# A nanobody against a GFA family protein

## The starting interface

The starting design is a nanobody (VHH) of 116 residues, set against a GFA family protein from Bacilli. All structures and binding changes here are computed by a model that assesses predicted interfaces, and none is measured.

Target sequence, possibly a single domain: MIKGNCLCGSVRYEIKEMKGPLVHCHCSFCRKAHSAAFSSNLSALKKDFVLIAGEEFLSSYEATNELSKDKKRYFCANCGSTLWHTKGSAPESMTFKMGCIEEFPDFDEQNFASYHIYRHSDKPWLKYEGLEEYGDTKQ

Starting design: QVQLQESGGGLVQAGGSLRLSCVASGRLSSRDVMVWFRQAPGKERKFVAAILEKEPKYAESVKGRFTISRDNAKNTVHLQMNSLKPEDTAVYYCHSFNLDTFKSYWGKGTQVTVSS

Computed backbone of the complex, before any changes:
């Protein structure tokens, strides 16, 4: 089982499997929702998702603009961690914010196509090219 | 709504070739990733190849043997499978995923059987 939790640990969940593509979205909605350079997303079927704990801490936000129509972004009301989103237009699916995934048994990067989208929305102070330049203190 | 229909599966001897096709009923955009997955009996569905516009990506197990391509004029995606092995035996599924909306669609699959 793939396992995720929020920062405070109150919301915990498990997912049987996730399918690609792995999408790194740099749009302004994702940057603001995560307070980060981009969101990392993988989708799964709702039937493969199990909430283990913390239903009382689940809260959601639904933006009103056209691009976010019918999208609900779920987060932990105690710690603010962004967890997943749902869309009314795809009611059988959930999209998980991969920053909260702590265990992914048998993860193999080669089993996922991955894409960075909306790089044109990057802010000058959020640069991500050459990620290795930040992955080691000497390099 | 998009409907995907695979074709071109069948029985082939090891070392042989097959070409799969996936026809989409709706127009595919430059933001749609077209993906092939496969599922062997009793196993989970696994990634094989993807294409965004003209940029392909492959699972390591098929690199050098399989080639994905996309024909926008015919609204079709192909998977050329060469040097086939018995372990390539599976149902092959076409999948579309829109990078902007995250909407996805699945085909019904086409059987590929590779005999030794």
């Amino acid at each position: 089982m793939i396992k995720g939790n929020c920062l405070c640990g109150s919301v915990r969940y498990e997912i049987k499997e996730m399918k690609g593509p792995l999408v790194h979205c740099h749009c302004s909605f994702c940057r603001k929702a995560h307070s980060a350079a981009f969101s990392s997303n993988l989708s799964a079927l709702k039937k493969d998702f199990v909430l283990i704990a913390g239903e009382e801490f689940l809260s959601s936000y639904e933006a009103t603009n056209e691009l976010s129509k019918d999208k609900k972004r779920y987060f932990c009301a105690n710690c603010g961690s962004t967890l997943w989103h749902t869309k009314g237009s795809a009611p059988e699916s959930m999209t998980f914010k991969m920053g909260c995934i702590e265990e992914f048994p048998d993860f193999d990067e080669q089993n996922f196509a991955s894409y960075h989208i909306y790089r044109h929305s990057d802010k000058p102070w959020l640069k991500y090219e050459g990620l290795e330049e930040y992955g080691d203190t000497k390099q | 709504q998009v409907q995907l229909q695979e074709s071109g599966g069948g029985l082939v001897q090891a070392g042989g070739s097959l070409r799969l096709s996936c026809v989409a009923s709706g127009r595919l955009s430059s933001r749609d990733v077209m993906v092939w997955f496969r599922q062997a009996p009793g196993k989970e569905r696994k990634f094989v190849a993807a294409i965004l516009e003209k940029e392909p990506k492959y699972a390591e197990s098929v690199k050098g043997r399989f080639t994905i391509s996309r024909d926008n004029a015919k609204n079709t995606v192909h998977l050329q499978m060469n040097s086939l092995k018995p372990e390539d035996t599976a149902v092959y599924y076409c999948h579309s995923f829109n990078l902007d909306t995250f909407k996805s669609y699945w085909g019904k699959g086409t059987q590929v059987t590779v005999s030794s």

Numbering runs sequentially along each chain, without an antibody scheme.

The binder's CDR3 lies across the target's strands, with Phe102 against target Val23, Asn41, His85 and Thr95. Nearby, binder Phe97 touches target Pro21 and Val23. A second patch centres on target Tyr115, which is surrounded by binder Val33 (CDR1), Leu52 and Lys57 (CDR2), and Leu99 (CDR3). The framework also takes part, with Phe47 resting against target Asn111 and Ala113.

## CDR3 and the target's strands

The first step pairs Phe102→Glu with Ser104→Glu, and the predicted result is a gain in binding over the starting design. Glu102 trades the phenyl ring's contacts for hydrogen bonds to target His85 and Thr95 and a salt bridge with target Lys87. Ser104 has no stable partner, whereas Glu104 pairs with target Lys19. Acids plausibly suit this lysine-bearing surface, though the edits' shares cannot be separated. Elsewhere, binder Arg31 engages target Tyr118, and the backbone of binder Leu52 bonds to target Tyr115. Both edits are carried forward.

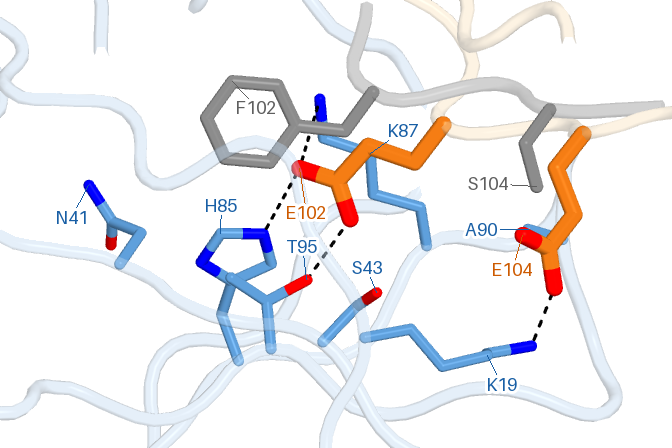
Phe102→Glu and Ser104→Glu near target Lys19, His85, Lys87 and Thr95, with old side chains in gray, new ones in orange and target residues in blue. Each close-up shows one of several predicted models, with close polar atoms joined by dashes; the text counts only contacts that most of the models share.

The binder bearing Glu102→Leu is predicted to stick far worse than the best design so far. Leucine can make neither glutamate's hydrogen bonds nor its salt bridge, and the model finds no reliable placement for the binder. This suggests that the site depends on polar pairing. Glu102 stays.

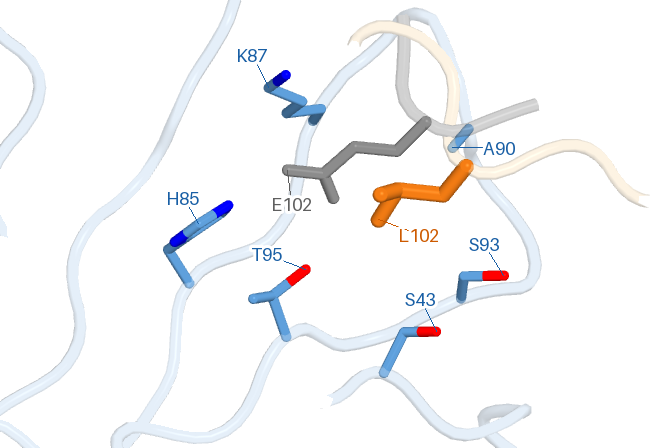
Glu102→Leu near target His85, Lys87 and Thr95.

The short version for Asp100→Pro with Glu102→Leu: likely much worse binding. Again the binder has no convincing position, so the backbone hydrogen bond from Asp100 to target Lys87 cannot be followed. Leu102 alone already produces such a loss, which leaves proline's effect unknown. Neither edit is kept.

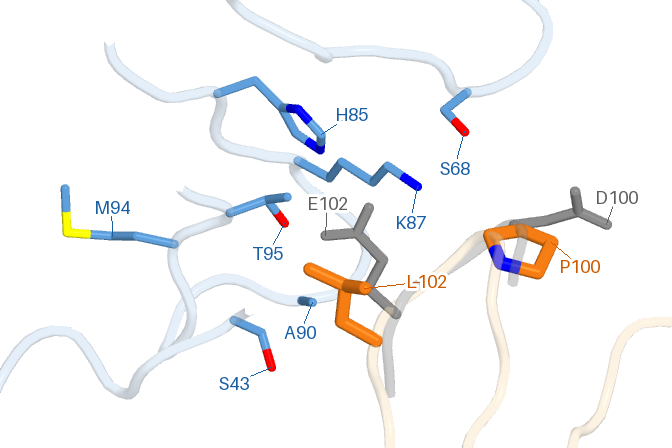
Asp100→Pro and Glu102→Leu near target Ser68, His85, Lys87 and Thr95.

## The loops facing target Tyr118, Ser89 and Tyr115

Swapped into the best design so far, Arg31→Leu leaves predicted binding about the same. In CDR1, Arg31 lies against target Tyr118 and hydrogen-bonds to it, while leucine only grazes it. That contact therefore appears dispensable, but with nothing gained, Arg31 remains.

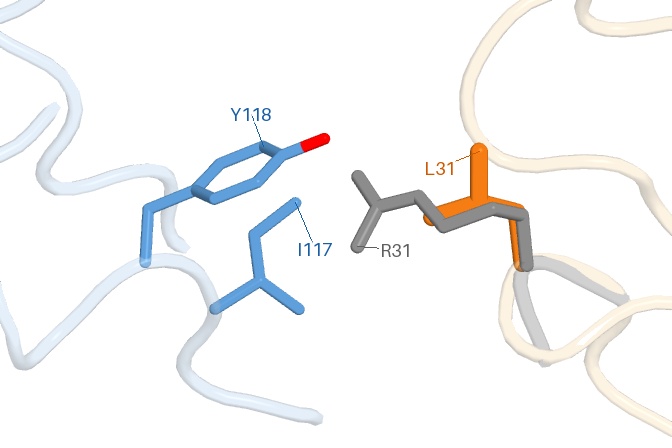
Arg31→Leu near target Ile117 and Tyr118.

For Thr101→Gln, the computed result is parity with the best design so far. Both residues touch target Ser89, in a loop, and hydrogen-bond to it through their backbone. A main-chain bond can survive a change of side chain, which probably explains the tolerance. Thr101 is retained.

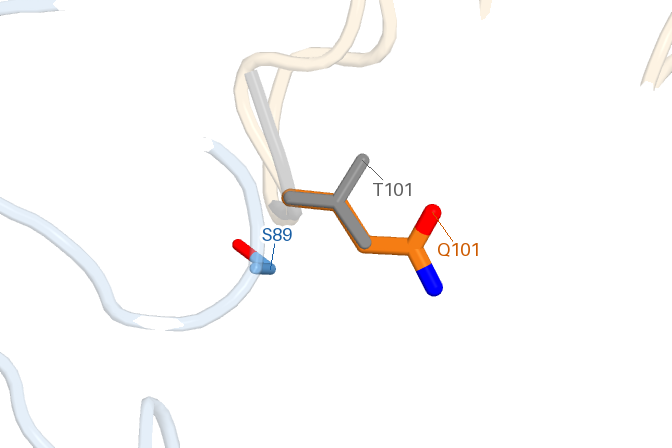
Thr101→Gln beside target Ser89.

A binder carrying Pro56→Ile and Thr101→Ile is expected to hold the target far less well than the best design so far. Ile101 keeps the backbone bond to target Ser89 but no longer nestles against it, and Ile56 loses proline's faint contact with target Tyr115. The binder shifts, and its Leu52, Glu55 and Lys57 all give up interactions with that tyrosine. Losing proline's rigidity may unsettle CDR2, but neither edit is isolated. Both are dropped.

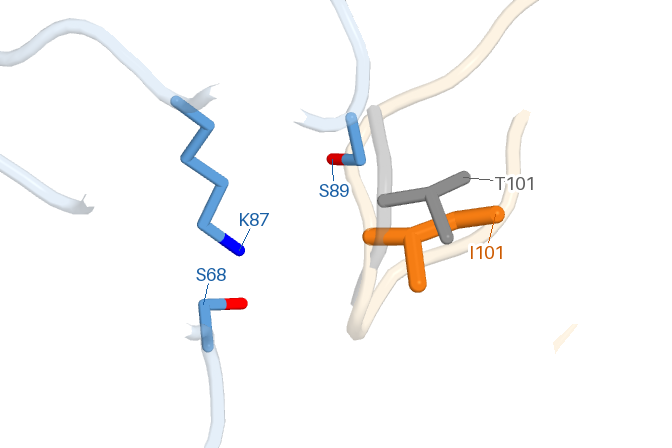
Thr101→Ile near target Ser68, Lys87 and Ser89.

Leu52→Phe likely makes no real difference to binding. Phenylalanine preserves the backbone bond and side-chain contact with target Tyr115, and reaches further to target Ile117 and Gly135. There seems to be room for a ring, yet extra contact does not automatically bring a predicted gain. Leu52 stays.

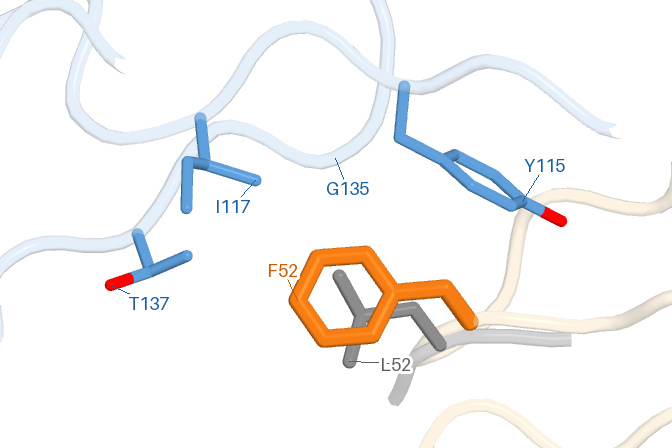
Leu52→Phe near target Tyr115, Ile117 and Gly135.

Introducing Asp100→Gly does not appreciably alter modelled binding. Glycine makes the same backbone hydrogen bond to target Lys87 as aspartate, so this CDR3 position seems to contribute mainly through its main chain. The edit is not adopted.

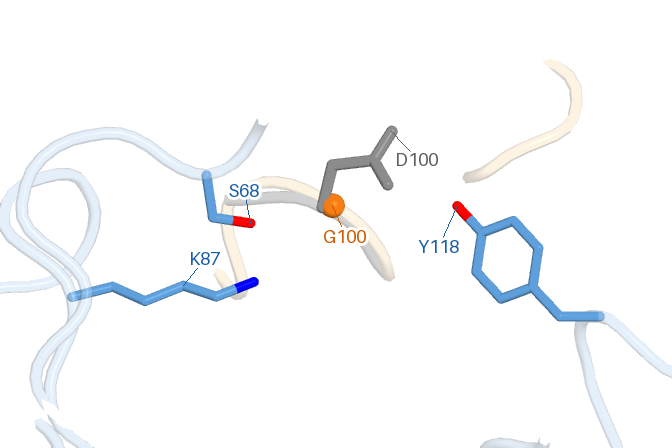
Asp100→Gly near target Ser68, Lys87 and Tyr118.

## Around target Tyr115 and Pro21

With Leu52→Arg, the prediction is a loss relative to the best design so far. Arginine still touches target Tyr115, but the backbone bond is gone. Binder Arg31 also leaves target Tyr118, and binder Val33 leaves target Pro21, despite small additions elsewhere. A charged group may sit poorly where a hydrophobic one fits, disturbing its neighbours. The edit is set aside.

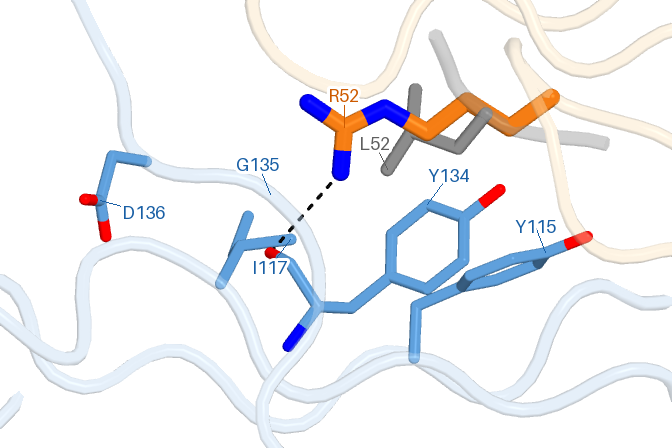
Leu52→Arg near target Tyr115, Ile117 and Asp136.

The Lys57→Glu variant is modelled as binding far more weakly than the best design so far. Glutamate keeps a hydrogen bond to the backbone of target Ser114 but loses lysine's contact with target Tyr115. The binder moves, breaking the Leu52 backbone bond and pulling Val33 off target Pro21. A long, positive side chain plausibly suits the aromatic ring better than a shorter, negative one. Lys57 is kept at this step.

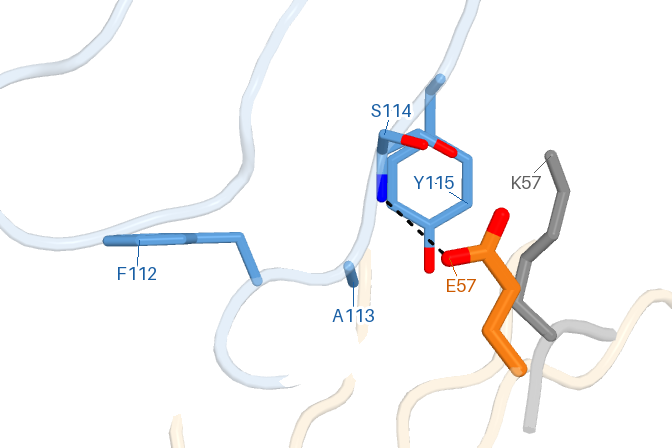
Lys57→Glu near target Ala113, Ser114 and Tyr115.

For Val33→Thr together with Leu52→Trp, the forecast is much worse binding. Threonine keeps valine's contact with target Tyr115 but loses target Pro21. Tryptophan spreads over target Tyr115, Ile117, Gly135 and Asp136, yet the backbone bonds from binder positions 52 and 55 to the tyrosine disappear. This step alone cannot apportion the loss, and both edits are discarded.

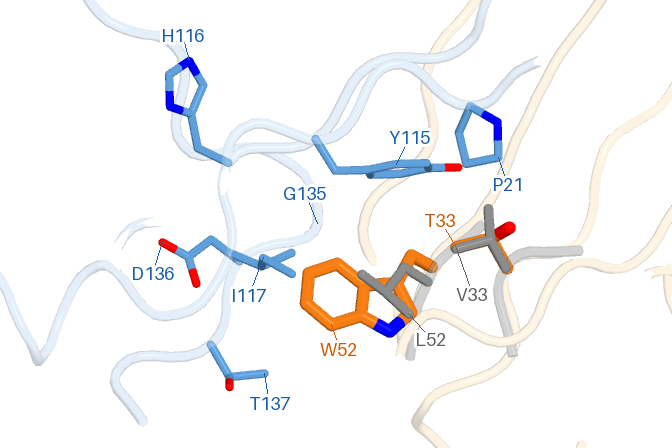
Val33→Thr and Leu52→Trp near target Pro21, Tyr115, Ile117 and Asp136.

Placed in the best design so far, Phe97→Ser and Glu102→Asn severely impair predicted binding. Serine removes the ring that covers target Pro21, and asparagine removes the charge that pairs with target Lys87. The model cannot settle on a bound arrangement, so there are no new contacts to interpret. Neither edit goes forward.

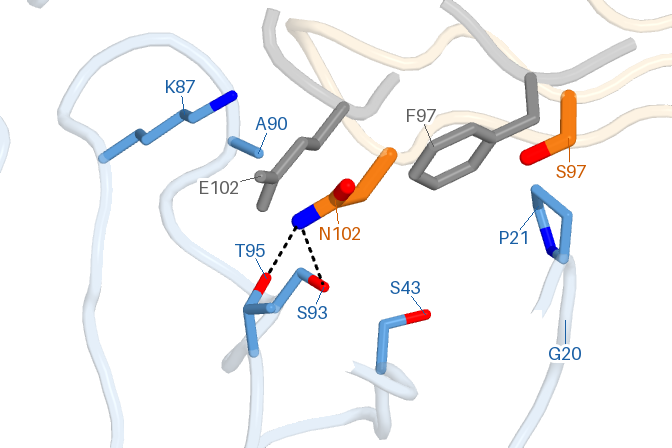
Phe97→Ser and Glu102→Asn near target Pro21, Lys87 and Thr95.

Combining Val33→Ile with Leu52→Trp gives predicted binding on a par with the best design so far. Isoleucine touches target Pro21 and Tyr115 as valine does, and Trp52 now keeps the backbone bond to the tyrosine. This variant differs from the earlier tryptophan one only at position 33, so that large loss points to threonine, at least alongside Trp52. Its hydroxyl probably suits the space between the two target rings poorly. Val33 and Leu52 remain.

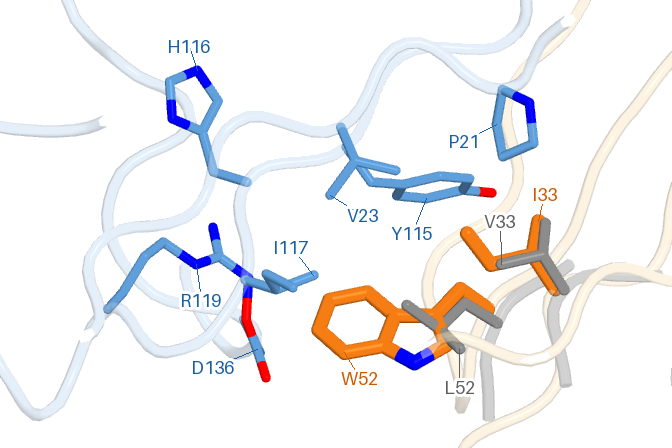
Val33→Ile and Leu52→Trp near target Pro21, Tyr115 and Ile117.

The binder bearing Lys57→Arg is predicted to stick better than the best design so far. Arginine retains the bond to the backbone of target Ser114 and the contact with Tyr115, and also lies against target Ala113. Its broad, flat, positive tip may cover this stretch better than lysine's amine. Binder Glu55 and Glu104 lose some close contact with the target, but their polar links persist. Arg57 is carried forward.

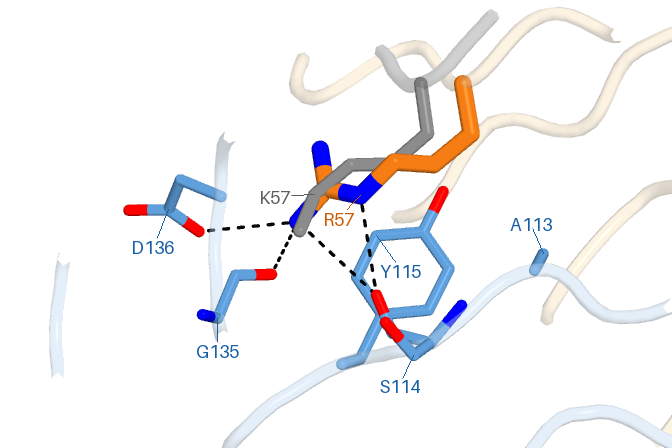
Lys57→Arg near target Ala113, Ser114 and Tyr115.

## CDR3 and CDR2 across the two patches

In brief, Phe97→Lys with Glu102→Gln likely makes binding far worse. No dependable complex emerges. Glutamine has glutamate's shape without the charge for target Lys87, while lysine replaces the ring on target Pro21 with a positive charge near target Lys19. Either could be responsible, and both are left behind.

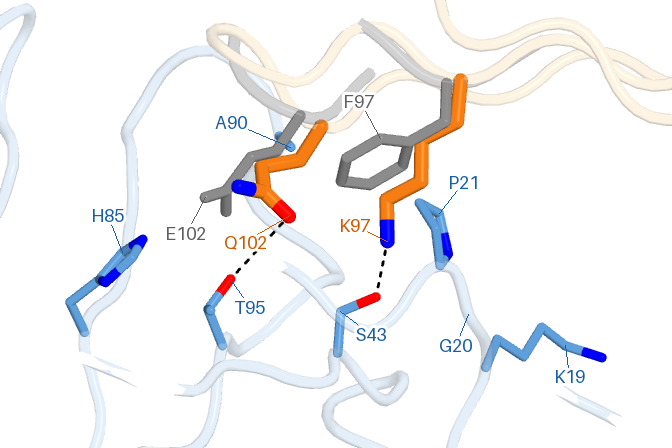
Phe97→Lys and Glu102→Gln near target Lys19, Pro21, His85 and Thr95.

Swapping in Leu52→Val and Phe97→Leu weakens modelled binding. Leu97 still touches target Pro21. Val52 contacts target Tyr115 and Tyr134 but lacks the backbone bond to Tyr115, and binder Glu60 loses its backbone bond to target Gln110. The smaller side chains may seat the binder less snugly, though their separate effects are unknown. Neither is adopted.

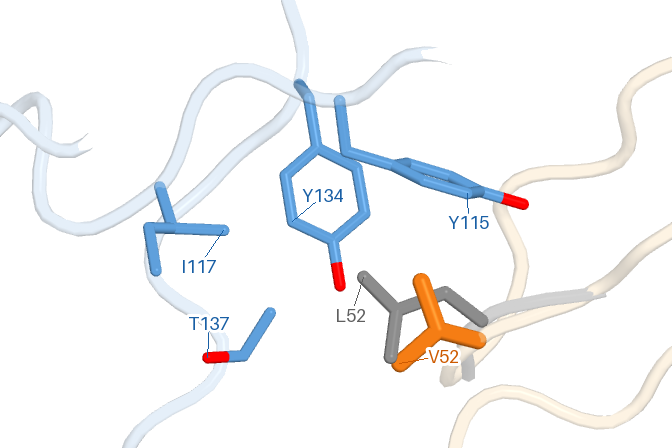
Leu52→Val near target Tyr115, Ile117 and Tyr134.

For Arg57→Pro with Thr101→Asn, the computed result is a large loss relative to the best design so far. Proline touches only target Ala113, giving up Ser114 and Tyr115, while Asn101 scarcely reaches target Ser89. The binder shifts and loses its Leu52 backbone bond and its Arg31 contacts. Proline's lack of reach and of a hydrogen-bond donor is a plausible cause, but Asn101 may contribute. Both edits are dropped.

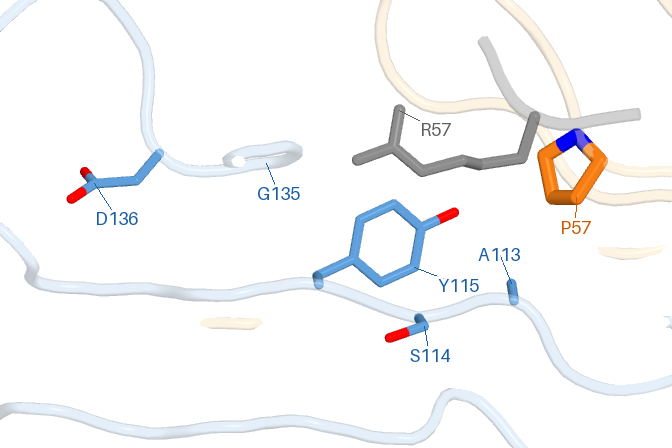
Arg57→Pro near target Ala113, Ser114 and Tyr115.

With Phe97→Trp and Glu102→Asn, the binder is expected to stick less well than the best design so far. Tryptophan covers target Pro21 and extends to Lys19 and Ser43. Asparagine keeps the hydrogen bond to target Thr95 but loses His85 and the Lys87 salt bridge. The loss is milder than with Ser97 and Asn102, suggesting that a ring at 97 helps hold the binder in place, although Arg57 is also present now. Neither edit is kept.

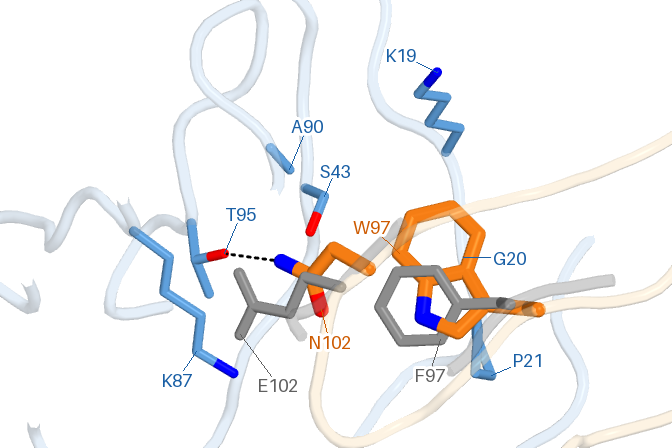
Phe97→Trp and Glu102→Asn near target Lys19, Pro21, Lys87 and Thr95.

## What this target wants from a binder

The best design overall carries Lys57→Arg, Phe102→Glu and Ser104→Glu. It is predicted to bind far better than the starting design, with moderate confidence in the modelled interface.

Final design: QVQLQESGGGLVQAGGSLRLSCVASGRLSSRDVMVWFRQAPGKERKFVAAILEKEPRYAESVKGRFTISRDNAKNTVHLQMNSLKPEDTAVYYCHSFNLDTEKEYWGKGTQVTVSS

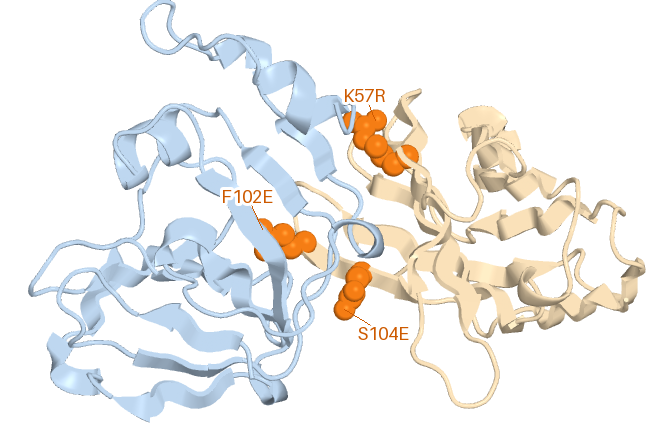
The whole final complex, with the target in pale blue, the binder in pale orange and side chains that differ from the start as orange spheres.

In CDR3, the predictions favor glutamate at binder position 102, facing target His85, Lys87 and Thr95. Every variant that replaces it fares worse, although only leucine is tried alone. Glu104 complements target Lys19, but its own contribution is never isolated. Phenylalanine at 97, over target Pro21, is the best-supported choice there.

Around target Tyr115, the predictions favor a long, positive side chain at binder position 57, with arginine ahead of lysine. Position 33 suits a nonpolar valine or isoleucine. Position 52 accepts leucine, phenylalanine or, alongside Ile33, tryptophan, with no benefit from the extra bulk. Its backbone hydrogen bond to the tyrosine is worth watching, since every edit that breaks it also lowers predicted binding.

Binder positions 31, 100 and 101 each tolerate a substitution with little predicted change. The choices to avoid are an uncharged residue at 102, an acid at 57, arginine at 52 and threonine at 33 beside Trp52. Replacing Pro56, putting proline at 57 and placing serine or lysine at 97 also deserve caution, though each appears only in a paired edit.